Scientist: The target is a uroporphyrinogen decarboxylase (URO-D) domain-containing protein from Opitutae: MMRPKNSQCDDTAQSRPKTADRSEIEAVLRCEPSRAAPLFLPAIYEHKAWFVQCTPSAVARDSRLMARALLAEYETLAPDALTVGIDVYNIEAEAVGCSVVYYEGADTSVPSIGNHVFREGDDLTGAPLPHPLRDGRMPINIQAACDVRRALGADFWLRGAVSGPFSLAVSLVGADALFMACLESPEWVNGVLDYARHVVQEYAKAYIDIGAGLMIFDSQASPALISPAMYERLVLPVTQKLIQWMAAQGVRDVPLVIGGDTLPIARSLVQTGANNLLCDFTADVTAWLDICREARCALRRNISPSLLQTESPEQIYAHARAEVTRGTGFPGFIMGTGVIPYGTPSENLLAVRQACRDSA

The starting design is a 79-residue minibinder: MTRQEEFEWEFGWLQQDLALLMRALDRLEARVKAYGPDDPNVQKIARNIGQQIKDFLRDYEAHLKKFGLMPDDEHFNID

Modelled complex:
């Protein structure tokens, strides 16, 4: 039965909050004018399990729970994007053969790598690549992405999380062993990085095939952990190759996420070809804005997750307004958060969203 | 960040690199004891460490120049 037509304003009103569409998102990522309000992109991984009253370990192993958690995040927060996954650094590593430590009962800890699978000197030539529809938890995340994309449509920015080749290499070899190998056997390390890149490409291809976007997570490459010289020598070349491969697959809008203060490697990050870089809450936002304006890269500015745990919604709004004001006049400015702790009050995140929307 | 804080942060990376080089030298000694100095892999590792020492010296030189501890036109002699 067709309903009677309402008045002009009521006919166009929706009960759901509006999020940015694909053309708006593409314009922001390319630093082109499109909207006055910055995108609102909270960093929600383990916290998405809170929306379904489950633990991160439970959601991480169940595609239906993962999809429900993602849709509940969307319904509660209306972020301008969603990112599939809980323990995003572990997926490729597990598919290659690393064990993963899960937490049982009411434990909300994030799953972690239990062992490493390569030792210095192992012959990586011809090492098998994982199959993303069969191996590890890759099928879980791919299926959850399919379900969410079906529910939200092609215009919503749904992203698969993939590891950077260096962070995957750390998981496959172990940090200490990898750093020693950089000094003793650098050609072997380059072989590990190349293998890791191909593993990431297999996983990324499965997301691309279902029409999802991508995010690269490479926090083991942070200046808190490795020097800028090591980044430039070992990480930058393999990351460029990955991003060039993604562009050849038709995916040009790829965020590169490295936590902590990454200003010391900002020039190298621009050189990767990523078009969305991160200014984490500890970093100098003025310096980052100058770099990203010059390079025409979008910049995600994060609000501290501890602020979101401890302050009132009114104080959080005021802080977020100040951050948004710093981004005024830069079309590529994005308002984000650091990784949101499990159980963070939704009203605190909505205060950040309101600060973004009040720019319109 | 003050200039002193910036120096200390960047010098920390140099100190980390030097500690790794010291460990690499200890491991080279153990490999020579285990496999002998004529082992092709031991010889390859020894040369790789030598190149890393040269790279460290260049990084150290650049750091000294950035903070005014060495004149811009001076260089360590690396043959």
């Amino acid at each position: 039965m067709m309903r009677p037509k309402n008045s002009q304003c009521d006919d166009t009103a929706q009960s759901r909050p509006k999020t940015a569409d694909r053309s708006e998102i593409e314009a922001v990522l390319r630093c082109e004018p499109s909207r006055a309000a910055p995108l609102f992109l909270p960093a929600i991984y383990e916290h998405k399990a809170w929306f379904v009253q489950c633990t991160p370990s439970a959601v991480a192993r169940d595609s239906r729970l993962m999809a429900r958690a993602l849709l509940a995040e969307y319904e509660t927060l209306a972020p301008d994007a969603l990112t599939v996954g809980i323990d995003v650094y572990n997926i490729e590593a597990e598919a290659v053969g690393c064990s993963v430590v899960y937490y049982e009962g009411a434990d909300t800890s994030v799953p972690s790598i239990g062992n490493h699978v390569f030792r210095e000197g192992d012959d990586l030539t011809g090492a098998p690549l994982p199959h993303p529809l069969r191996d590890g938890r890759m099928p879980i995340n791919i299926q959850a992405a399919c379900d969410v994309r079906r529910a939200l449509g092609a215009d919503f920015w749904l992203r698969g999380a993939v590891s950077g080749p260096f962070s995957l290499a750390v998981s496959l070899v172990g940090a200490d062993a990898l750093f020693m190998a950089c000094l003793e056997s650098p050609e072997w390390v380059n072989g590990v990085l190349d293998y890791a890149r191909h593993v990431v490409q297999e996983y990324a291809k499965a997301y691309i095939d279902i029409g999802a976007g991508l995010m690269i997570f490479d926090s083991q490459a942070s200046p808190a952990l490795i020097s800028p010289a090591m980044y430039e020598r070992l990480v930058l070349p393999v990351t460029q190759k990955l991003i060039q491969w993604m562009a050849a697959q038709g995916v040009r809008d790829v965020p590169l996420v490295i936590g902590g203060d990454t200003l010391p490697i900002a020039r190298s990050l621009v050189q990767t070809g990523a078009n969305n870089l991160l200014c984490d809450f500890t970093a100098d936002v003025t310096a980052w804005l100058d770099i990203c304006r010059e390079a025409r890269c979008a910049l995600r500015r994060n609000i501290s997750p501890s602020l979101l745990q401890t302050e009132s919604p009114e104080q959080i709004y005021a802080h977020a307004r100040a951050e948004v004001t710093r981004g005024t006049g830069f079309p590529g400015f994005i308002m984000g958060t650091g990784v949101i702790p499990y159980g963070t009050p939704s009203e605190n995140l909505l205060a950040v969203r309101q600060a973004c929307r009040d720019s319109a | 960040m003050t200039r002193q804080e910036e120096f200390e942060w960047e010098f920390g990376w140099l100190q980390q690199d030097l500690a790794l080089l010291m460990r690499a030298l200890d491991r080279l000694e153990a490999r020579v004891k285990a496999y002998g100095p004529d082992d092709p892999n031991v010889q390859k590792i020894a040369r790789n460490i030598g190149q890393q020492i040269k790279d460290f010296l260049r990084d150290y030189e650049a750091h000294l120049k950035k903070f005014g501890l060495m004149p811009d036109d001076e260089h360590f002699n690396i043959d």

Where do they meet?

Colleague: The binder's first two helices rest against a helical stretch of the target, where hydrophobic F179, M180 and L183 lie between acidic D176 and E184. The site extends across the P223 to P228 segment toward D261 and P264. Every structure and outcome here is a computed prediction, untested by experiment.

Scientist: The first round mutates the binder from L to N at position 20, R to Y at 23 and I to V at 45. L20 touches the target's F179, R23 pairs with D176 and touches M180, and I45 meets E184. Is this predicted to bind better?

Colleague: No, worse, with no reliable pose. Losing hydrophobic surface and a salt bridge could both matter, but their effects can't be separated.

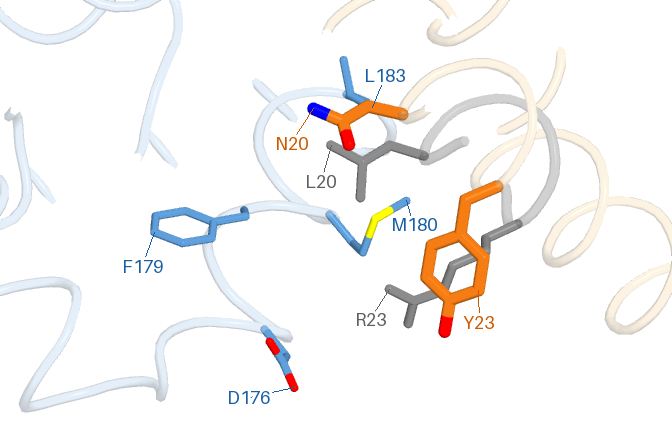
R to Y at position 23 and L to N at 20 near D176, F179, M180 and L183, with old side chains gray, new ones orange and target residues blue. The close-ups each come from a single predicted structure, whose polar contacts are dashed; only those that persist from model to model count as bonds in the text.

Scientist: Next come W to E at position 9, R to W at 23 and R to K at 27. W9 lies against the target's D261 and P264, R23 pairs with D176, and R27 with E184. Is binding preserved, improved or reduced?

Colleague: Reduced, in the prediction, and the placement is uncertain. An acid near D261 may be repelled, and tryptophan cannot replace R23's charge. The starting design remains the current lead.

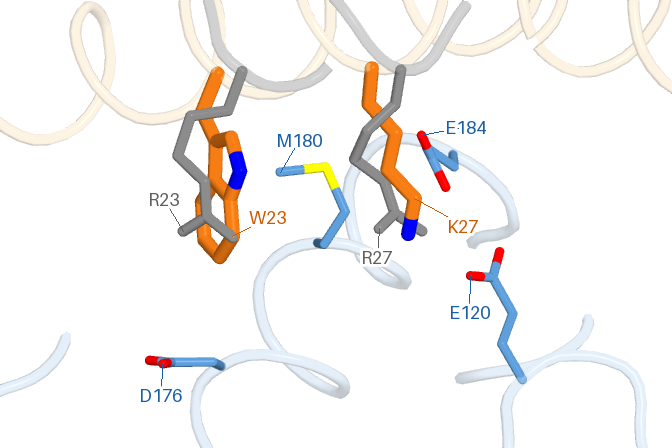
R to K at position 27 and R to W at 23, with target E120, D176, M180 and E184.

Scientist: Should I expect D to Y at position 17 to boost binding? The aspartate only grazes the target's S227.

Colleague: Yes, a boost is predicted, and this becomes the current lead. The tyrosine merely brushes the target's R233, so the contacts don't explain the gain.

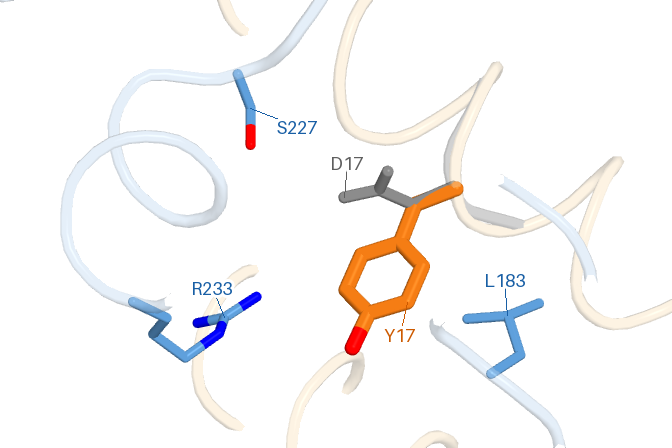
D to Y at position 17, with target L183, S227 and R233.

Scientist: The binder's N48, on helix 2, hydrogen-bonds to the backbone of E184 and rests against E184 and P186. Does N to L at position 48 make a weaker or stronger partner?

Colleague: Much weaker, the prediction suggests. Leucine still touches P186 but has no amide for the backbone hydrogen bond, which probably explains the drop. A salt bridge between binder D59 and target R233 also disappears.

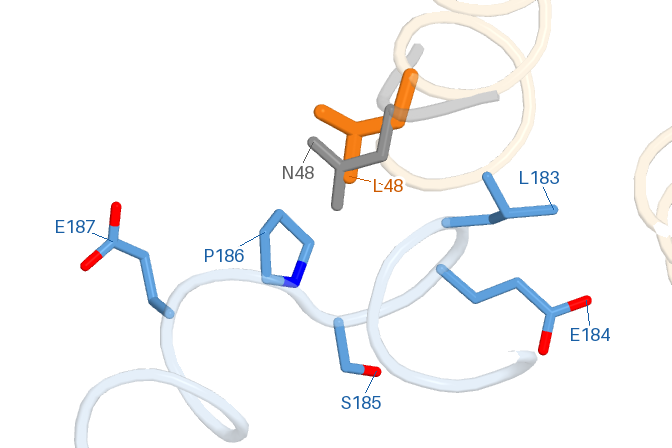
N to L at position 48, beside target L183 through E187.

Scientist: Take R to Q at position 23, R to E at 31 and D to V at 59. These form salt bridges with the target: R23 with D176, R31 with E120 and E184, and D59 with R233. Is the variant predicted to bind better?

Colleague: No, far worse, and it has no trustworthy pose. Removing complementary charges while putting an acid opposite acids is a plausible cause.

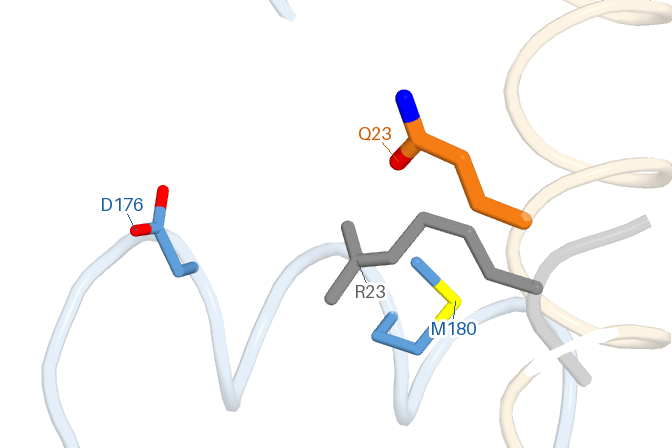
R to Q at position 23, with target D176 and M180.

Scientist: What happens to binding with L to Y at position 21, A to H at 24 and Q to W at 52? L21 and Q52 touch the target's L183, while A24 skims M180, L183 and E184.

Colleague: It is predicted to fall sharply, with no dependable placement. Larger rings may crowd L183, though no single mutation can be blamed.

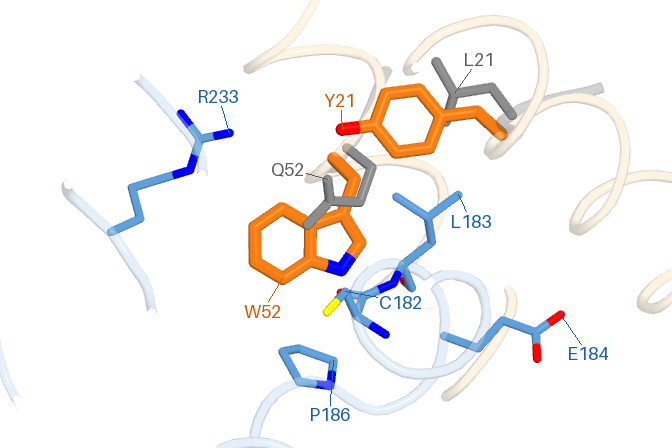
Q to W at position 52 and L to Y at 21, overlaid on the earlier pose, with target C182, L183, E184, P186 and R233.

Scientist: The binder's W13, on helix 1, hydrogen-bonds to the backbone of P223 and contacts P223, S227, P228 and P264. Should I expect a boost from W to F at position 13?

Colleague: No, expect a decline. Phenylalanine meets P223, L225, I226 and S227 without the hydrogen bond, and binder W9 leaves D261. This ring may settle in a way that displaces the helix.

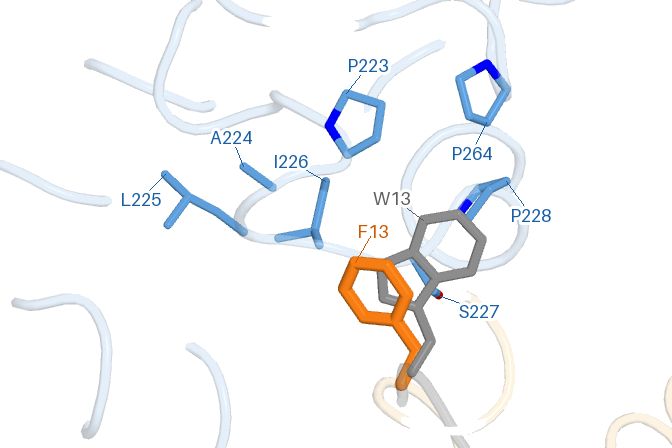
W to F at position 13, with target P223 through P228 and P264.

Scientist: Now A to N at position 24 and D to Y at 59. A24 lightly touches the target's M180, L183 and E184, and D59 pairs with R233. Weaker or stronger?

Colleague: Much weaker, as modelled, with no convincing pose. Crowding at 24 or the lost charge at 59 could be responsible.

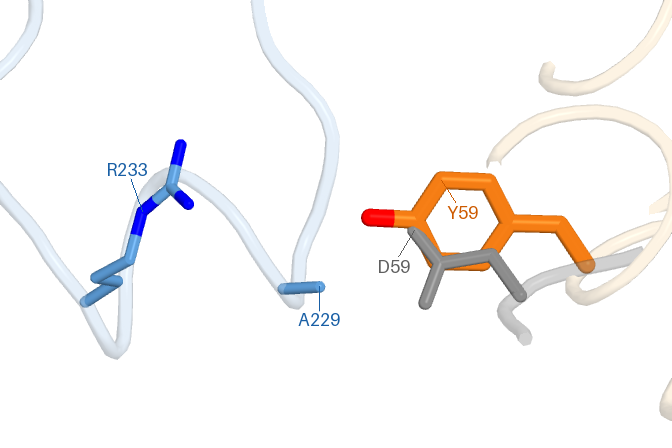
D to Y at position 59, with target A229 and R233.

Scientist: Is N to R at position 48 predicted to bind better? It replaces the amide that bonds to E184's backbone.

Colleague: No, far worse, and the pose is unreliable. Arginine can donate hydrogen bonds, but may be too long here. Together with the leucine result, this suggests a need for a short polar side chain.

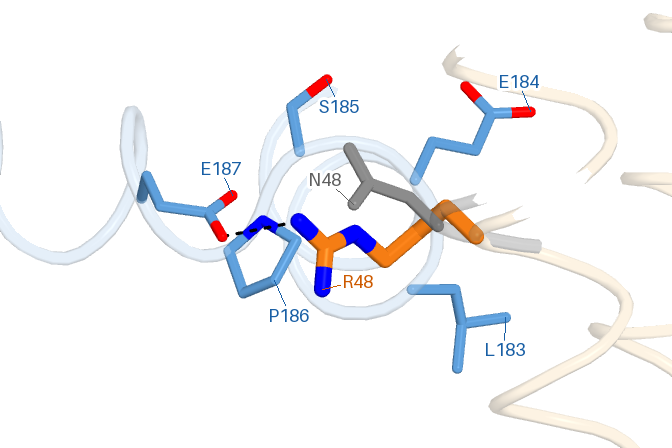
N to R at position 48, beside target L183 through E187.

Scientist: In the current lead, R27 forms salt bridges with the target's E120 and E184. How does binding respond to R to Y at position 27?

Colleague: A large reduction is predicted, without a credible pose. This mutation comes alone, so arginine itself seems important, probably for its charge and reach.

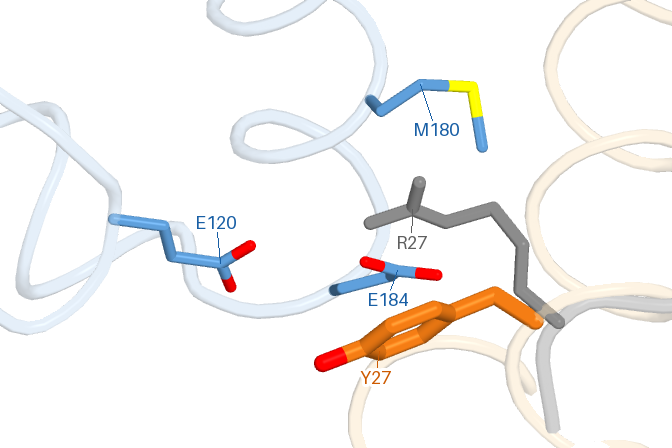
R to Y at position 27, overlaid on the earlier pose, with target E120, M180 and E184.

Scientist: Should I expect a boost from R to F at position 27 with R to K at 31? Both arginines pair with E120 and E184.

Colleague: No, expect a steep decline, with the placement again uncertain. An uncharged ring at 27 might be enough to cause it, so this says little about lysine at 31.

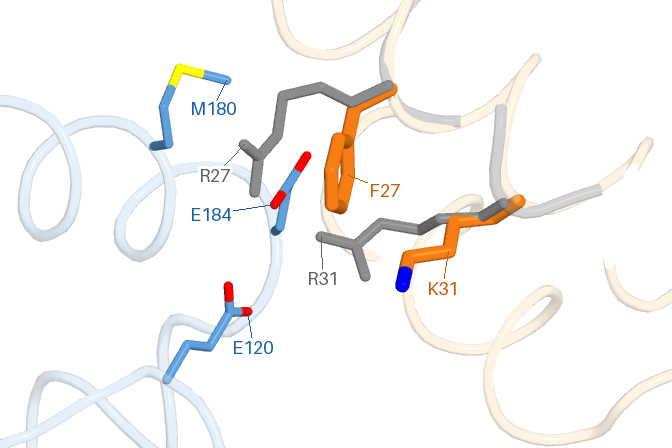
R to F at position 27 and R to K at 31, overlaid on the earlier pose, with target E120, M180 and E184.

Scientist: Consider W to N at position 13 and L to M at 20. W13 bonds to P223's backbone and touches neighboring prolines, while L20 contacts F179. Weaker or stronger?

Colleague: Stronger, by the prediction, and both mutations enter the current lead. N13 only grazes P223 and A224, while M20 reaches F179 and M180. Binder M1 now meets T282, E10 meets P264 and E6 approaches D284, while D59 loses its R233 salt bridge. Less bulk at 13 and a flexible side chain at 20 may let the helix reseat, though neither mutation is isolated.

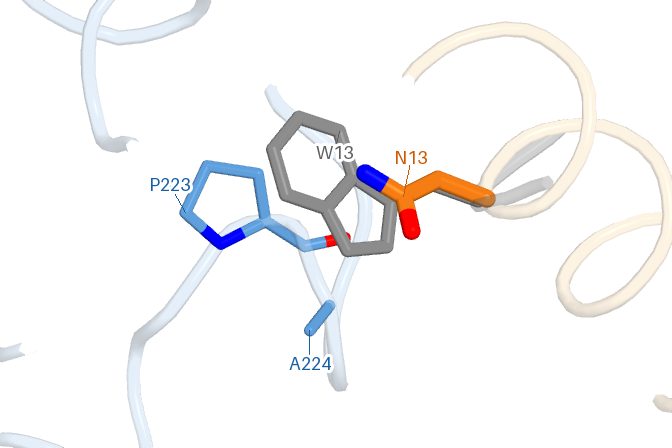
W to N at position 13, with the old binder overlaid on the new pose, beside target P223 and A224.

Scientist: Next are E to R at position 6, I to L at 49 and Q to N at 52. E6 sits near the like-charged D284, I49 brushes L183, and Q52 rests on L183. Is this predicted to bind better?

Colleague: Yes, better, so the current lead takes all three. R6 forms a salt bridge with D284, L49 contacts L183 and E184, and N52 adds a hydrogen bond to L183's backbone, although binder M1 leaves T282. Relieved repulsion and a closer fit around L183 could each contribute.

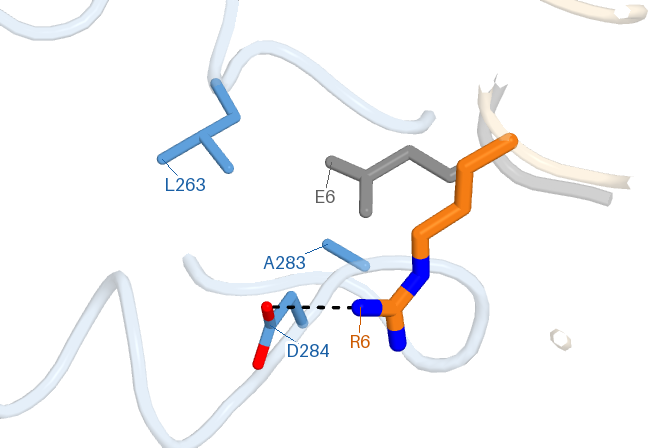
E to R at position 6, with target L263, A283 and D284.

Scientist: R27 now touches the target's M180 and pairs with E184. In this setting, does R to Y at position 27 preserve, improve or reduce binding?

Colleague: Predicted binding drops greatly, with no reliable pose. The likely need for positive charge opposite E184 persists despite the other mutations.

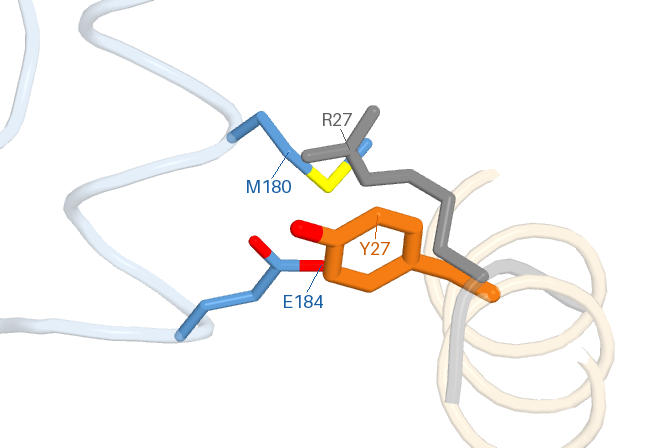
R to Y at position 27, overlaid on the earlier pose, with target M180 and E184.

Scientist: Should I expect R to I at position 6 to boost binding? R6 lies against D284 and forms a salt bridge with it.

Colleague: No, expect about the same, so R6 stays. Isoleucine scarcely reaches D284, binder M1 regains T282, and Q16 loses its hydrogen bond to A224's backbone. The salt bridge seems dispensable, or these shifts offset its loss.

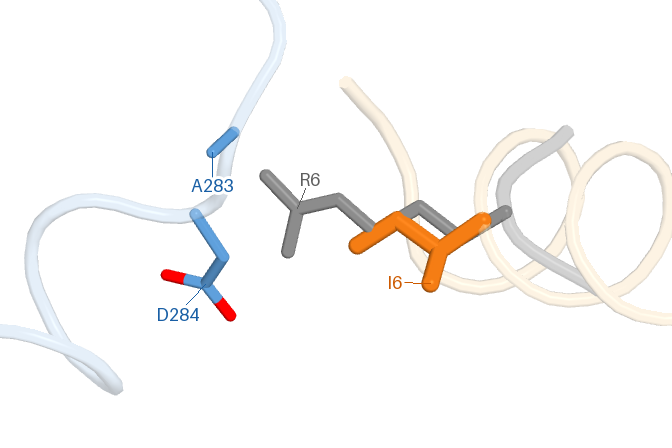
R to I at position 6, with target A283 and D284.

Scientist: What about N to Y at position 13, Y to N at 17 and D to E at 59? N13 skims P223 and A224. Y17 now bonds to the backbones of P223 and I226, also touching S227 and P228. D59 bonds to S227 and A229's backbone and touches P228. Weaker or stronger?

Colleague: Weaker, the prediction indicates. Y13 rests on P223 and A224, but N17 keeps only S227, and E59 only the A229 hydrogen bond. Binder E10 loses P264, and Q16 loses A224. A ring at 13 apparently doesn't make up for what is lost at 17 and 59.

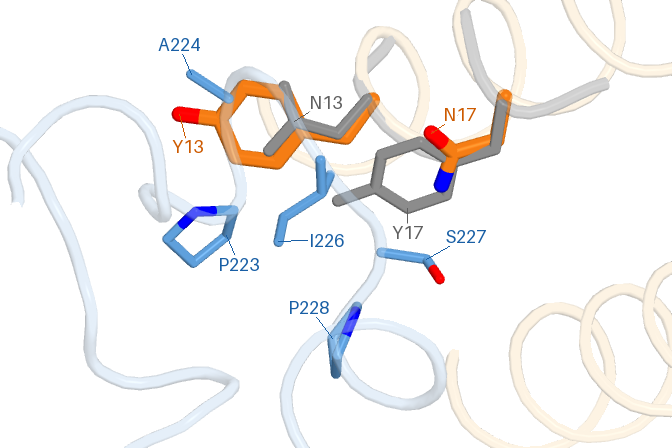
Y to N at position 17 and N to Y at 13, with target P223, A224, I226, S227 and P228.

Scientist: Which design is best overall?

Colleague: The current lead, carrying R6, N13, Y17, M20, L49 and N52. It is predicted to bind far better than the start, with a confidently modelled interface: MTRQERFEWEFGNLQQYLAMLMRALDRLEARVKAYGPDDPNVQKIARNLGQNIKDFLRDYEAHLKKFGLMPDDEHFNID

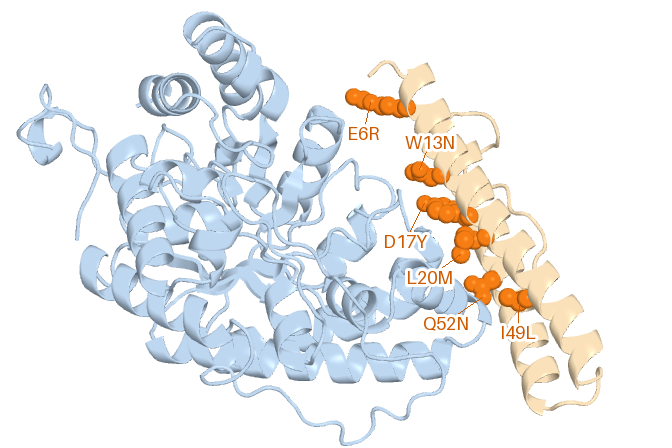
The whole final complex, with the target pale blue, the binder pale orange and side chains that differ from the start as orange spheres.

Scientist: What does this target want from a binder?

Colleague: The predictions most clearly favor arginine at binder position 27, facing E184, and asparagine at 48, bonding to E184's backbone. Tyrosine at 17 also helps, and ends up against the P223 to P228 segment.

Evidence from combined mutations supports arginines at 23 and 31 facing D176 and E184, methionine at 20 and leucine at 49 on the hydrophobic patch, asparagines at 13 and 52, and aspartate at 59 beside S227 and A229. Position 6 accepts arginine or isoleucine.

The predictions disfavor aromatic rings at 27, leucine or arginine at 48 and phenylalanine at 13. More tentatively, avoid extra bulk around L183 and acids facing the target's acids.